Biochemist: A tyrosine on one of the target's helices marks this site, with a leucine and a phenylalanine also lining it. The target is a dinitrogenase iron-molybdenum cofactor biosynthesis protein from Treponema, or possibly one domain of it.

Target sequence: MAYKIAIGTSDKKSVNLHFGEIESVSVYEVNESDGSYSFLEERKITRDPEKEECESGCSCGSNFAVKVGEVVSDCTYFLVAKIGPKPHRLLQENKVNCLEAPFEIEEAVSKLNGYYISHKKRESHVF

Starting minibinder, 94 residues: SRYREAALAQFDEMRRFLREGGGSPEGQEEYLQFLADQLDVIFFFMAQDEGPSPEELRELERAFRELKRELSARQYEEFYRAFRRLIEEYLAAQ

The two are predicted to dock like this:
Amino acid sequence: MAYKIAIGTSDKKSVNLHFGEIESVSVYEVNESDGSYSFLEERKITRDPEKEECESGCSCGSNFAVKVGEVVSDCTYFLVAKIGPKPHRLLQENKVNCLEAPFEIEEAVSKLNGYYISHKKRESHVF
Amino acid sequence: SRYREAALAQFDEMRRFLREGGGSPEGQEEYLQFLADQLDVIFFFMAQDEGPSPEELRELERAFRELKRELSARQYEEFYRAFRRLIEEYLAAQ
């Protein structure tokens, strides 16, 4: 079986973008059996400055985070170098599990697949 | 290890969020659970990298004890149980 991940990367070599710097995400498919992965596509993130300014009482980060969450909604994980608490919370509302994994992509995916398999074997929200 | 600062920063964020409040009680619980899930990932990555030294582990346990002062008894029980289980899994993997 396979699952999708989104990565904030500028060079397709490392997870090097902070959430607020992202203009696009690179989407990969990961084979859970061995952690191998392949690039699927790049997805653009379009900010709507008019909508952000028109929303009463909203912060600009809130609209962007909602937009990003929609773009990556089919991904099991979203990897960035760093993310603040507000956008993190908004991504969680879209059931996007955003993780800070500031590594080379190969290392990040290897570690992530280990976590995915461990979490799946428990079959629960065990904490 | 390189995750020590990340884990401590996560504990600080949890404490800050509890002190500031935010949203409904249900939303607060949901976000705290999300922060705990992220800490779980940090510990998993730490164990796969080089693991914490005994000194780092004590520092993390002390930081978690400080977090206890900001948690309800119910929140503490859930987060502490998960935290201990993760540490035990790491030690067992040694």
């Amino acid at each position: 079986m396979a699952y999708k991940i989104a990565i904030g990367t500028s060079d397709k070599k490392s997870v090097n973008l902070h959430f607020g710097e992202i203009e696009s995400v690179s989407v990969y498919e990961v084979n859970e059996s061995d952690g191998s992965y392949s690039f699927l596509e790049e997805r653009k993130i379009t900010r709507d400055p008019e909508k952000e300014e028109c929303e009463s009482g909203c912060s600009c980060g809130s609209n962007f985070a909602v937009k990003v969450g929609e773009v990556v909604s089919d991904c099991t994980y979203f990897l960035v170098a760093k993310i603040g608490p507000k956008p993190h919370r908004l991504l969680q509302e879209n059931k996007v599990n955003c993780l800070e994994a500031p590594f080379e992509i190969e290392e990040a995916v290897s570690k992530l697949n280990g976590y995915y398999i461990s979490h799946k074997k428990r079959e629960s929200h065990v904490f | 290890s390189r995750y020590r600062e990340a884990a401590l920063a996560q504990f600080d964020e949890m404490r800050r969020f509890l002190r500031e409040g935010g949203g409904s009680p249900e939303g607060q619980e949901e976000y705290l659970q999300f922060l705990a899930d992220q800490l779980d990932v940090i510990f998993f990555f730490m164990a796969q990298d080089e693991g914490p030294s005994p000194e780092e582990l004590r520092e993390l346990e002390r930081a978690f004890r400080e977090l206890k002062r900001e948690l309800s008894a119910r929140q503490y029980e859930e987060f502490y149980r998960a935290f201990r289980r993760l540490i035990e899994e790491y030690l067992a993997a040694q």

Structural biologist: That tyrosine is Y115, and the binder lays its second helix against it. Every structure and binding effect here is computed, so however plausible, none is a measurement.

Biochemist: What does the binder replacement Q48→M do?

Structural biologist: It is predicted to be harmless, and the parent sequence, our best so far, stays. Glutamine and methionine both rest against target K111 from helix 2, so a flexible chain of similar length seems to suffice.

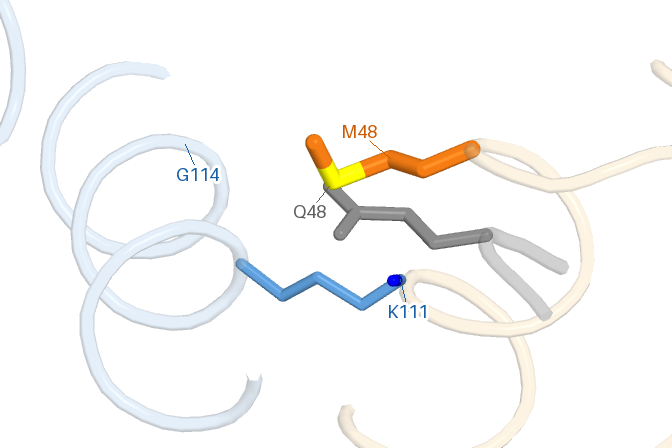
Q48→M near target K111 and G114, with the old side chain gray, the new one orange and target residues blue. Only one of the repeated predictions is pictured each time, with dashes for its possible hydrogen bonds; the description keeps to bonds found in a majority of the models.

Biochemist: And V41→T/F45→M, both in helix 2?

Structural biologist: A large predicted loss. Binder V41 lies against target L99 and Y115, and binder F45 against F103, K111 and L112. The variant has no reliable placement. Adding a hydroxyl and removing a ring may both weaken this nonpolar patch.

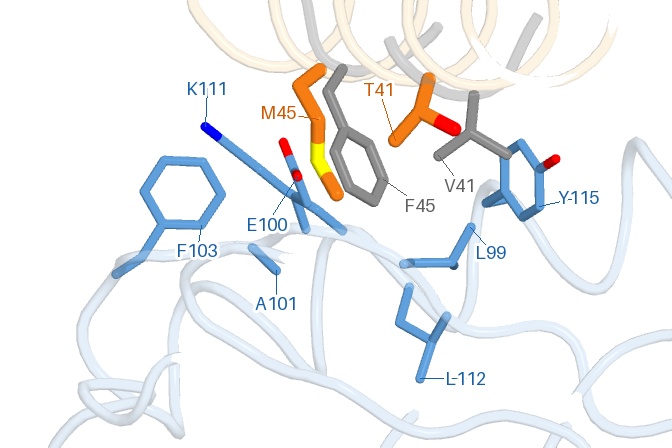
V41→T/F45→M with target L99, F103, K111, L112 and Y115.

Biochemist: How about Y3→F/L86→A?

Structural biologist: That pair is expected to hurt. Binder Y3, in helix 1, leans on target F103, while L86, in helix 4, only grazes target F127. With the variant's position uncertain, I cannot tell whether the missing hydroxyl or the smaller side chain matters.

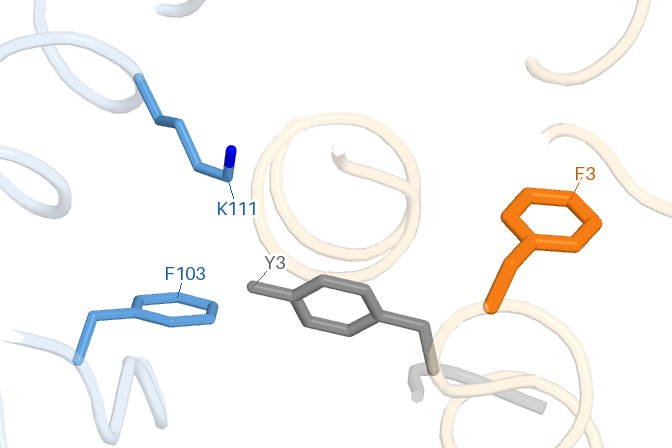
Y3→F near target F103 and K111, with the variant laid onto the earlier pose.

Biochemist: What about Q33→M in helix 2?

Structural biologist: No real change is predicted. Binder Q33 touches target F127, whereas methionine finds no stable partner. Binder A36 and A82 leave F127 too, suggesting that the target's tail contributes little.

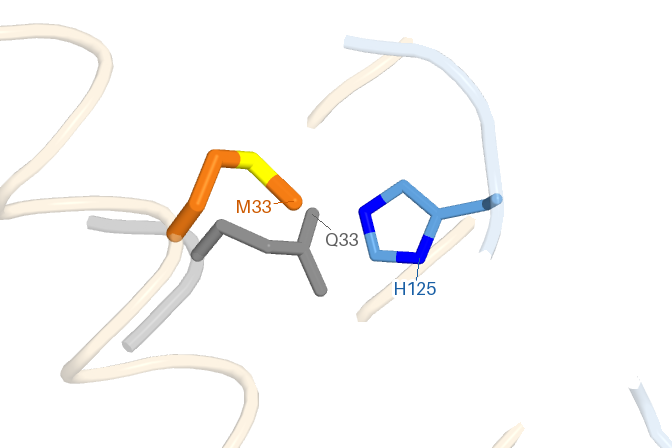
Q33→M near target H125, with the old binder laid onto the new pose.

Biochemist: And F34→H/D40→P in that same helix?

Structural biologist: It is predicted to be very harmful, and no dependable pose emerges. In the parent sequence, F34 meets target H88 and D40 hydrogen-bonds to target Y115. Histidine is more polar than phenylalanine, and proline disrupts helices, so either could be responsible.

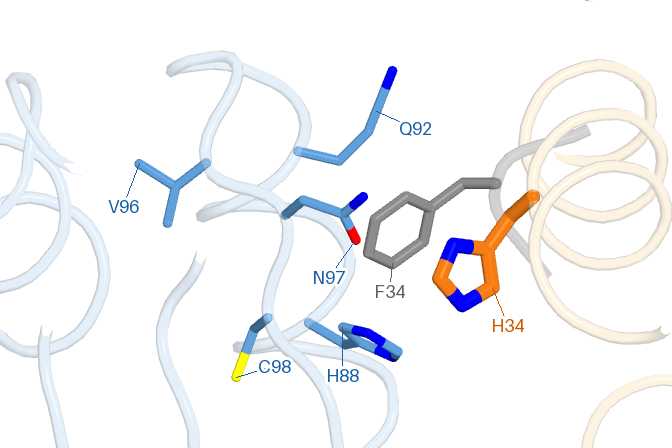
F34→H near target H88, Q92 and C98, with the variant laid onto the earlier pose.

Biochemist: What happens with A6→H in helix 1?

Structural biologist: A large predicted gain, and this becomes the parent sequence. Alanine has no steady contact, but histidine hydrogen-bonds to target E100 and fits against E100, P102 and F103. Its polar ring seems suited to an acid beside nonpolar residues. The binder also shifts, bringing its Q10 into a hydrogen bond with E100, its E30 onto P85 and its F34 onto G84.

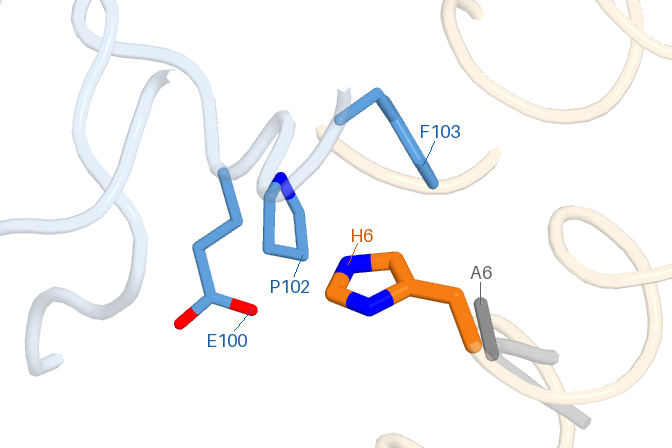
A6→H with target E100, P102 and F103, the old binder laid onto the new pose.

Biochemist: How does V41→A/E89→R fare?

Structural biologist: It is predicted to be helpful, and both replacements carry forward. Alanine keeps valine's contacts with target L99 and Y115, and binder Q38 now reaches L99, perhaps because the helix can settle closer. In helix 4, R89 lies against target R122, trading a salt bridge for neighboring positive charges. That hardly explains a gain, but this trial cannot separate the two effects.

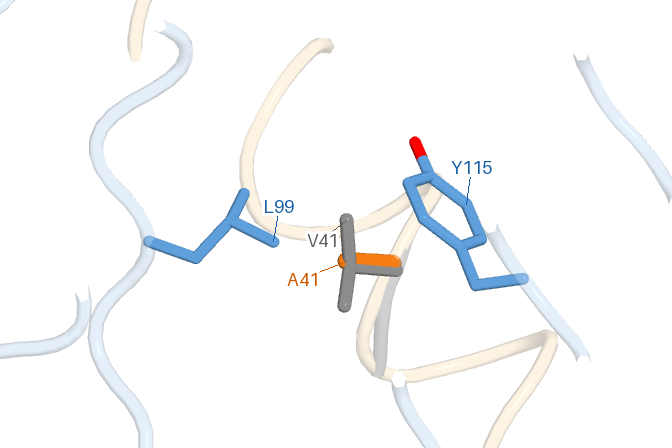
V41→A with target L99 and Y115.

Biochemist: What does Q48→Y do?

Structural biologist: It is expected to hurt badly. Tyrosine still touches target K111 but lacks the hydrogen bond Q48 now makes to its backbone, and binder I42 leaves target F103. Since methionine was tolerated earlier, I suspect the rigid, bulky ring more than the missing bond.

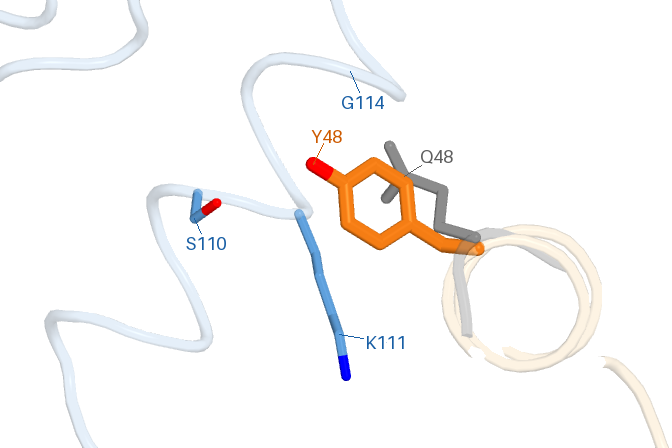
Q48→Y beside target S110, K111 and G114.

Biochemist: And E30→N/F44→Y, both on helix 2?

Structural biologist: A predicted loss. Binder N30 hydrogen-bonds to target R89, giving up glutamate's salt bridge there and its contacts with P85 and K86. Binder Y44 keeps phenylalanine's contacts with G114, Y115 and S118 and adds a bond to the G114 backbone. The lost charge pair is a plausible cause, though the new hydroxyl could also cost something.

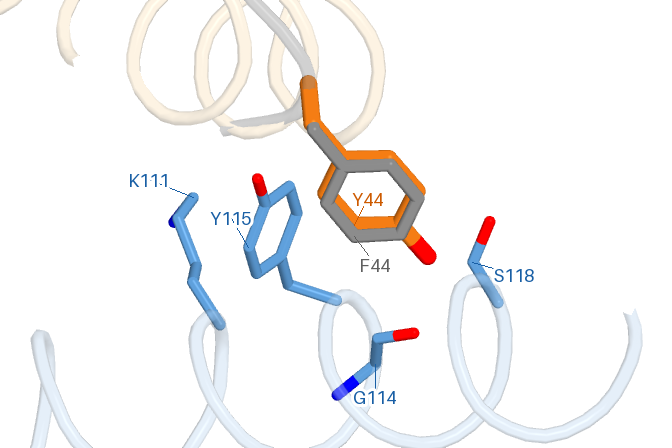
F44→Y with target K111, G114, Y115 and S118.

Biochemist: What about Q10→M/F34→R?

Structural biologist: The predicted loss is large. Binder M10 loses the bond to target E100 and only brushes H88. Binder R34 abandons the I83, G84, P85 and H88 surface that phenylalanine covers and meets Q92 instead. The binder shifts, breaking its E30 salt bridge. A long, charged chain probably fills that surface poorly.

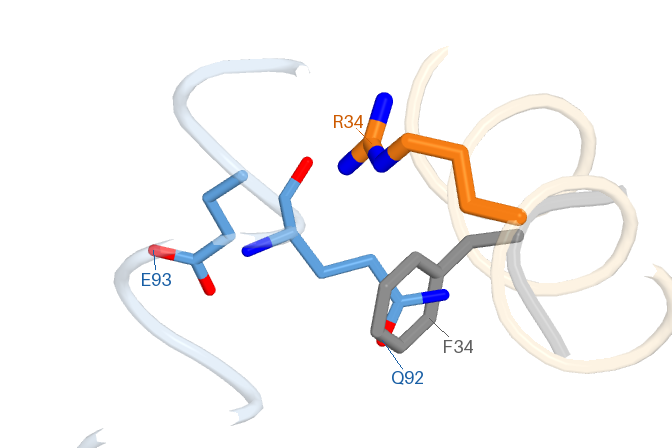
F34→R near target Q92 and E93, with the old binder laid onto the new pose.

Biochemist: And A41→V/Y90→S?

Structural biologist: Together they are predicted to be very harmful. Valine touches target L99 and Y115 as alanine does, but binder Q38 loses its bond to the target's C98 backbone. In helix 4, serine loses Y90's hydrogen bond to target R122. Crowding at 41 would fit the earlier gain with alanine, yet the loss at 90 could matter as much.

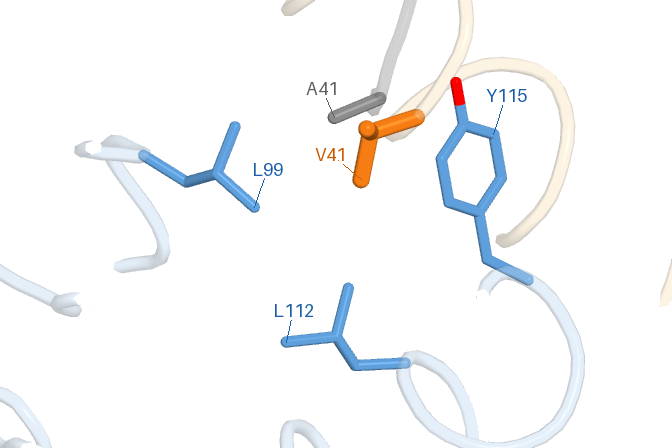
A41→V with target L99, L112 and Y115.

Biochemist: How does H6→F/Q10→A in helix 1 turn out?

Structural biologist: It is expected to hurt a great deal. Phenylalanine keeps histidine's packing against target E100 and P102, but neither new residue can hydrogen-bond to E100, as both old ones do. Covering a carboxylate while removing its partners is probably costly.

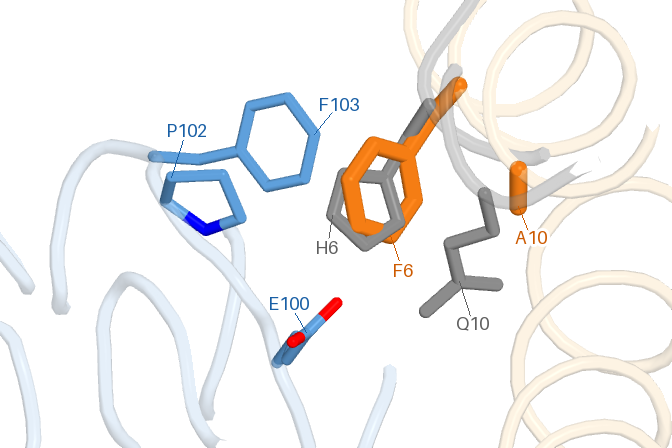
H6→F/Q10→A with target E100, P102 and F103.

Biochemist: What of E13→N/Q48→L?

Structural biologist: Harmless, by prediction, though not adopted. In helix 1, N13 gives up the salt bridge to target K82 and scarcely reaches it. Binder L48 stays against target K111 without the backbone bond. Neither polar interaction appears essential.

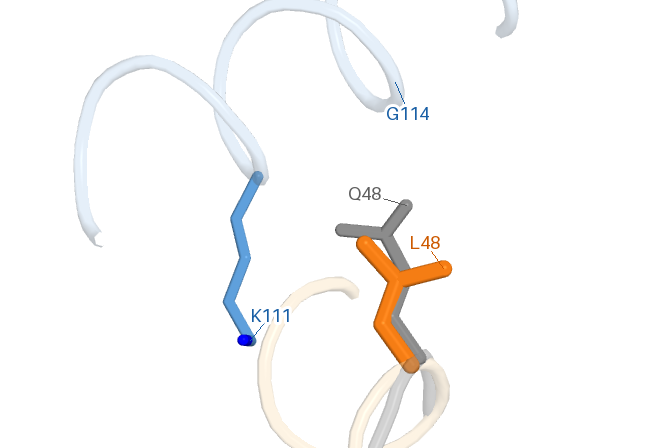
Q48→L beside target K111 and G114.

Biochemist: And E30→D/Q38→E?

Structural biologist: That brings a large predicted loss. The shorter D30 keeps the salt bridge to target R89 but loses P85 and K86. Binder Q38 bonds to the backbone of target C98 and E100, whereas glutamate keeps only the latter bond and puts negative charge beside E100. Repulsion is a likely contributor, though reduced packing may share the blame.

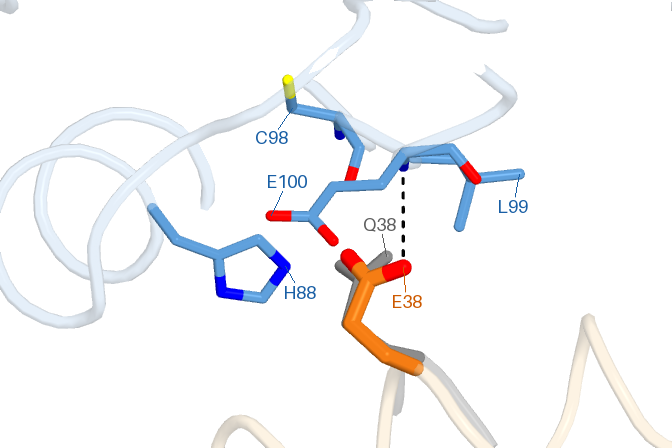
Q38→E with target H88, C98, L99 and E100.

Biochemist: What about E13→D alone?

Structural biologist: It is predicted to make little difference, so glutamate stays. Both acids form a salt bridge with target K82, whose flexible side chain can presumably accommodate either length.

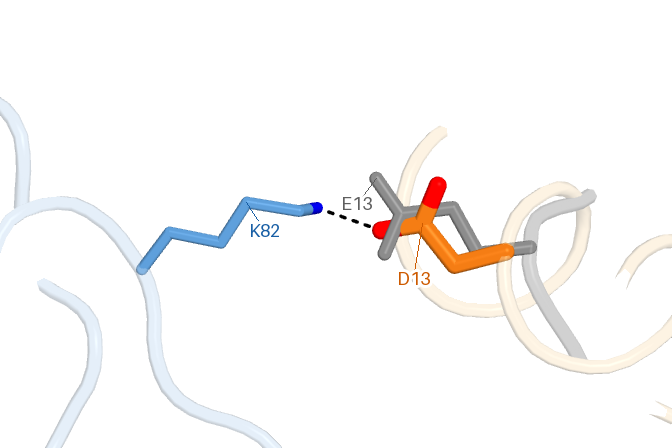
E13→D with target K82.

Biochemist: And Y3→V/Q10→E?

Structural biologist: The pair is predicted to be harmful. Binder Y3 lies against target F103 and K111 and hydrogen-bonds to E107, and valine loses all of that. Binder E10 swaps a hydrogen bond to target E100 for a like charge, and H6 loses its hold on E100. Both replacements plausibly loosen helix 1.

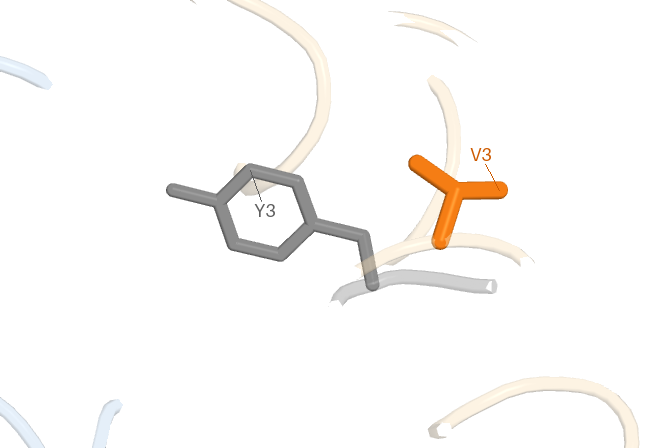
Y3→V, with the old binder laid onto the new pose and no target residue near enough to draw.

Biochemist: What does Q10→L/F64→A do?

Structural biologist: It is expected to help, and becomes the parent sequence. Leucine gives up the bond to target E100 and only skims it, while binder E13 comes near that same acid. Position 64, in helix 3, has no steady target contact before or after. These contacts do not explain the gain, but the Q10 bond appears dispensable while H6 is present.

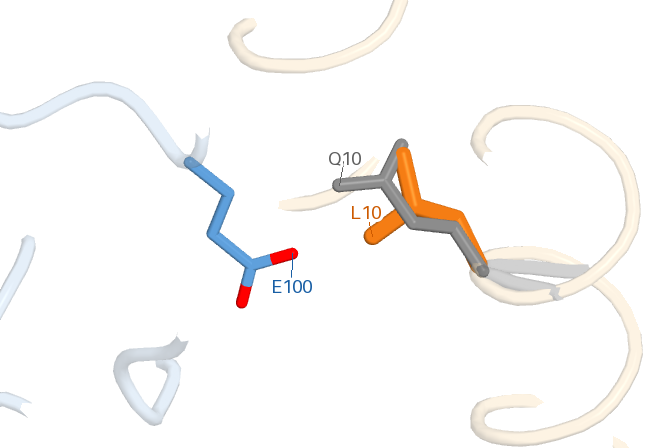
Q10→L near target E100.

Biochemist: How about D37→N/E50→G?

Structural biologist: The prediction is neutral, so the parent sequence stays. In helix 2, both D37 and N37 rest on target H88, with hydrogen bonding moving from Q92 to H88 and N97. Polarity there seems sufficient without charge. Binder position 50, in a loop, has no stable target contact either way.

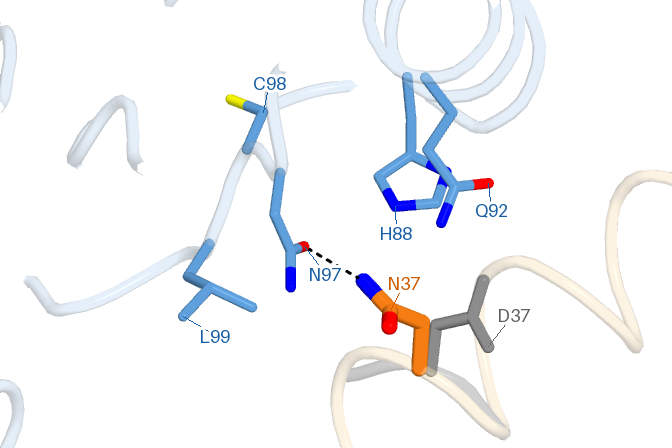
D37→N with target H88, Q92 and N97.

Biochemist: And F34→K/A47→M?

Structural biologist: A predicted loss. Binder K34 keeps phenylalanine's contacts with target I83, P85 and H88, though not G84, and adds a bond to the I83 backbone and a salt bridge to E100. Meanwhile binder H6 shifts its hydrogen bond to the E100 backbone. Position 47, in helix 2, has no steady target contact as either residue. The new polar contacts may not compensate for the ring.

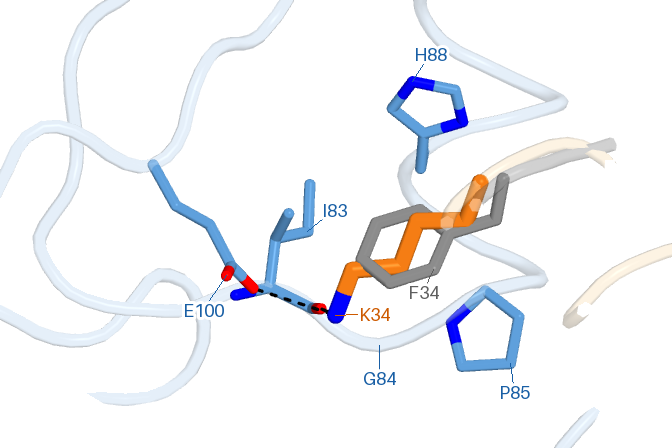
F34→K with target I83, G84, P85, H88 and E100.

Biochemist: Which design comes out best overall?

Structural biologist: The one carrying A6→H/Q10→L/V41→A/F64→A/E89→R, a large predicted gain over the start, with a confidently modelled interface.

Its sequence: SRYREHALALFDEMRRFLREGGGSPEGQEEYLQFLADQLDAIFFFMAQDEGPSPEELRELERAARELKRELSARQYEEFYRAFRRLIERYLAAQ

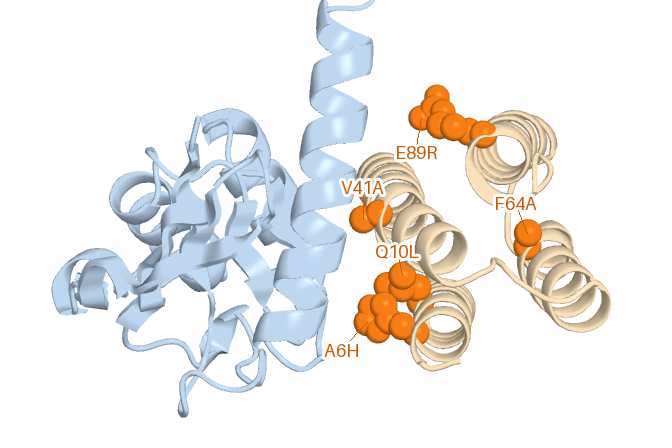
The final complex, with the target pale blue, the binder pale orange and side chains that differ from the start as orange spheres.

Biochemist: So what does this target want from a binder?

Structural biologist: The predictions most clearly favor histidine at binder position 6, hydrogen-bonding to target E100 and packing on P102. Nearby, they favor Y3 against F103, E107 and K111. Along helix 2, they favor E30 by target R89, F34 over I83 to H88, a neutral Q38 along the C98 to E100 backbone, and a small A41 against L99 and Y115. Binder D40 and F44 also hold Y115, F45 covers K111 and L112, and Y90 bonds to R122. Most of those preferences rest on paired replacements, so they are less certain, as are the separate merits of L10, A64 and R89.

Binder positions 13, 33, 37, 48 and 50 tolerate some change. The predictions argue against an aromatic ring at 48 and, more tentatively, against acids at 10 or 38 beside target E100, stripping E100 of its hydrogen-bond partners, polar or charged substitutes for F34, and proline within helix 2.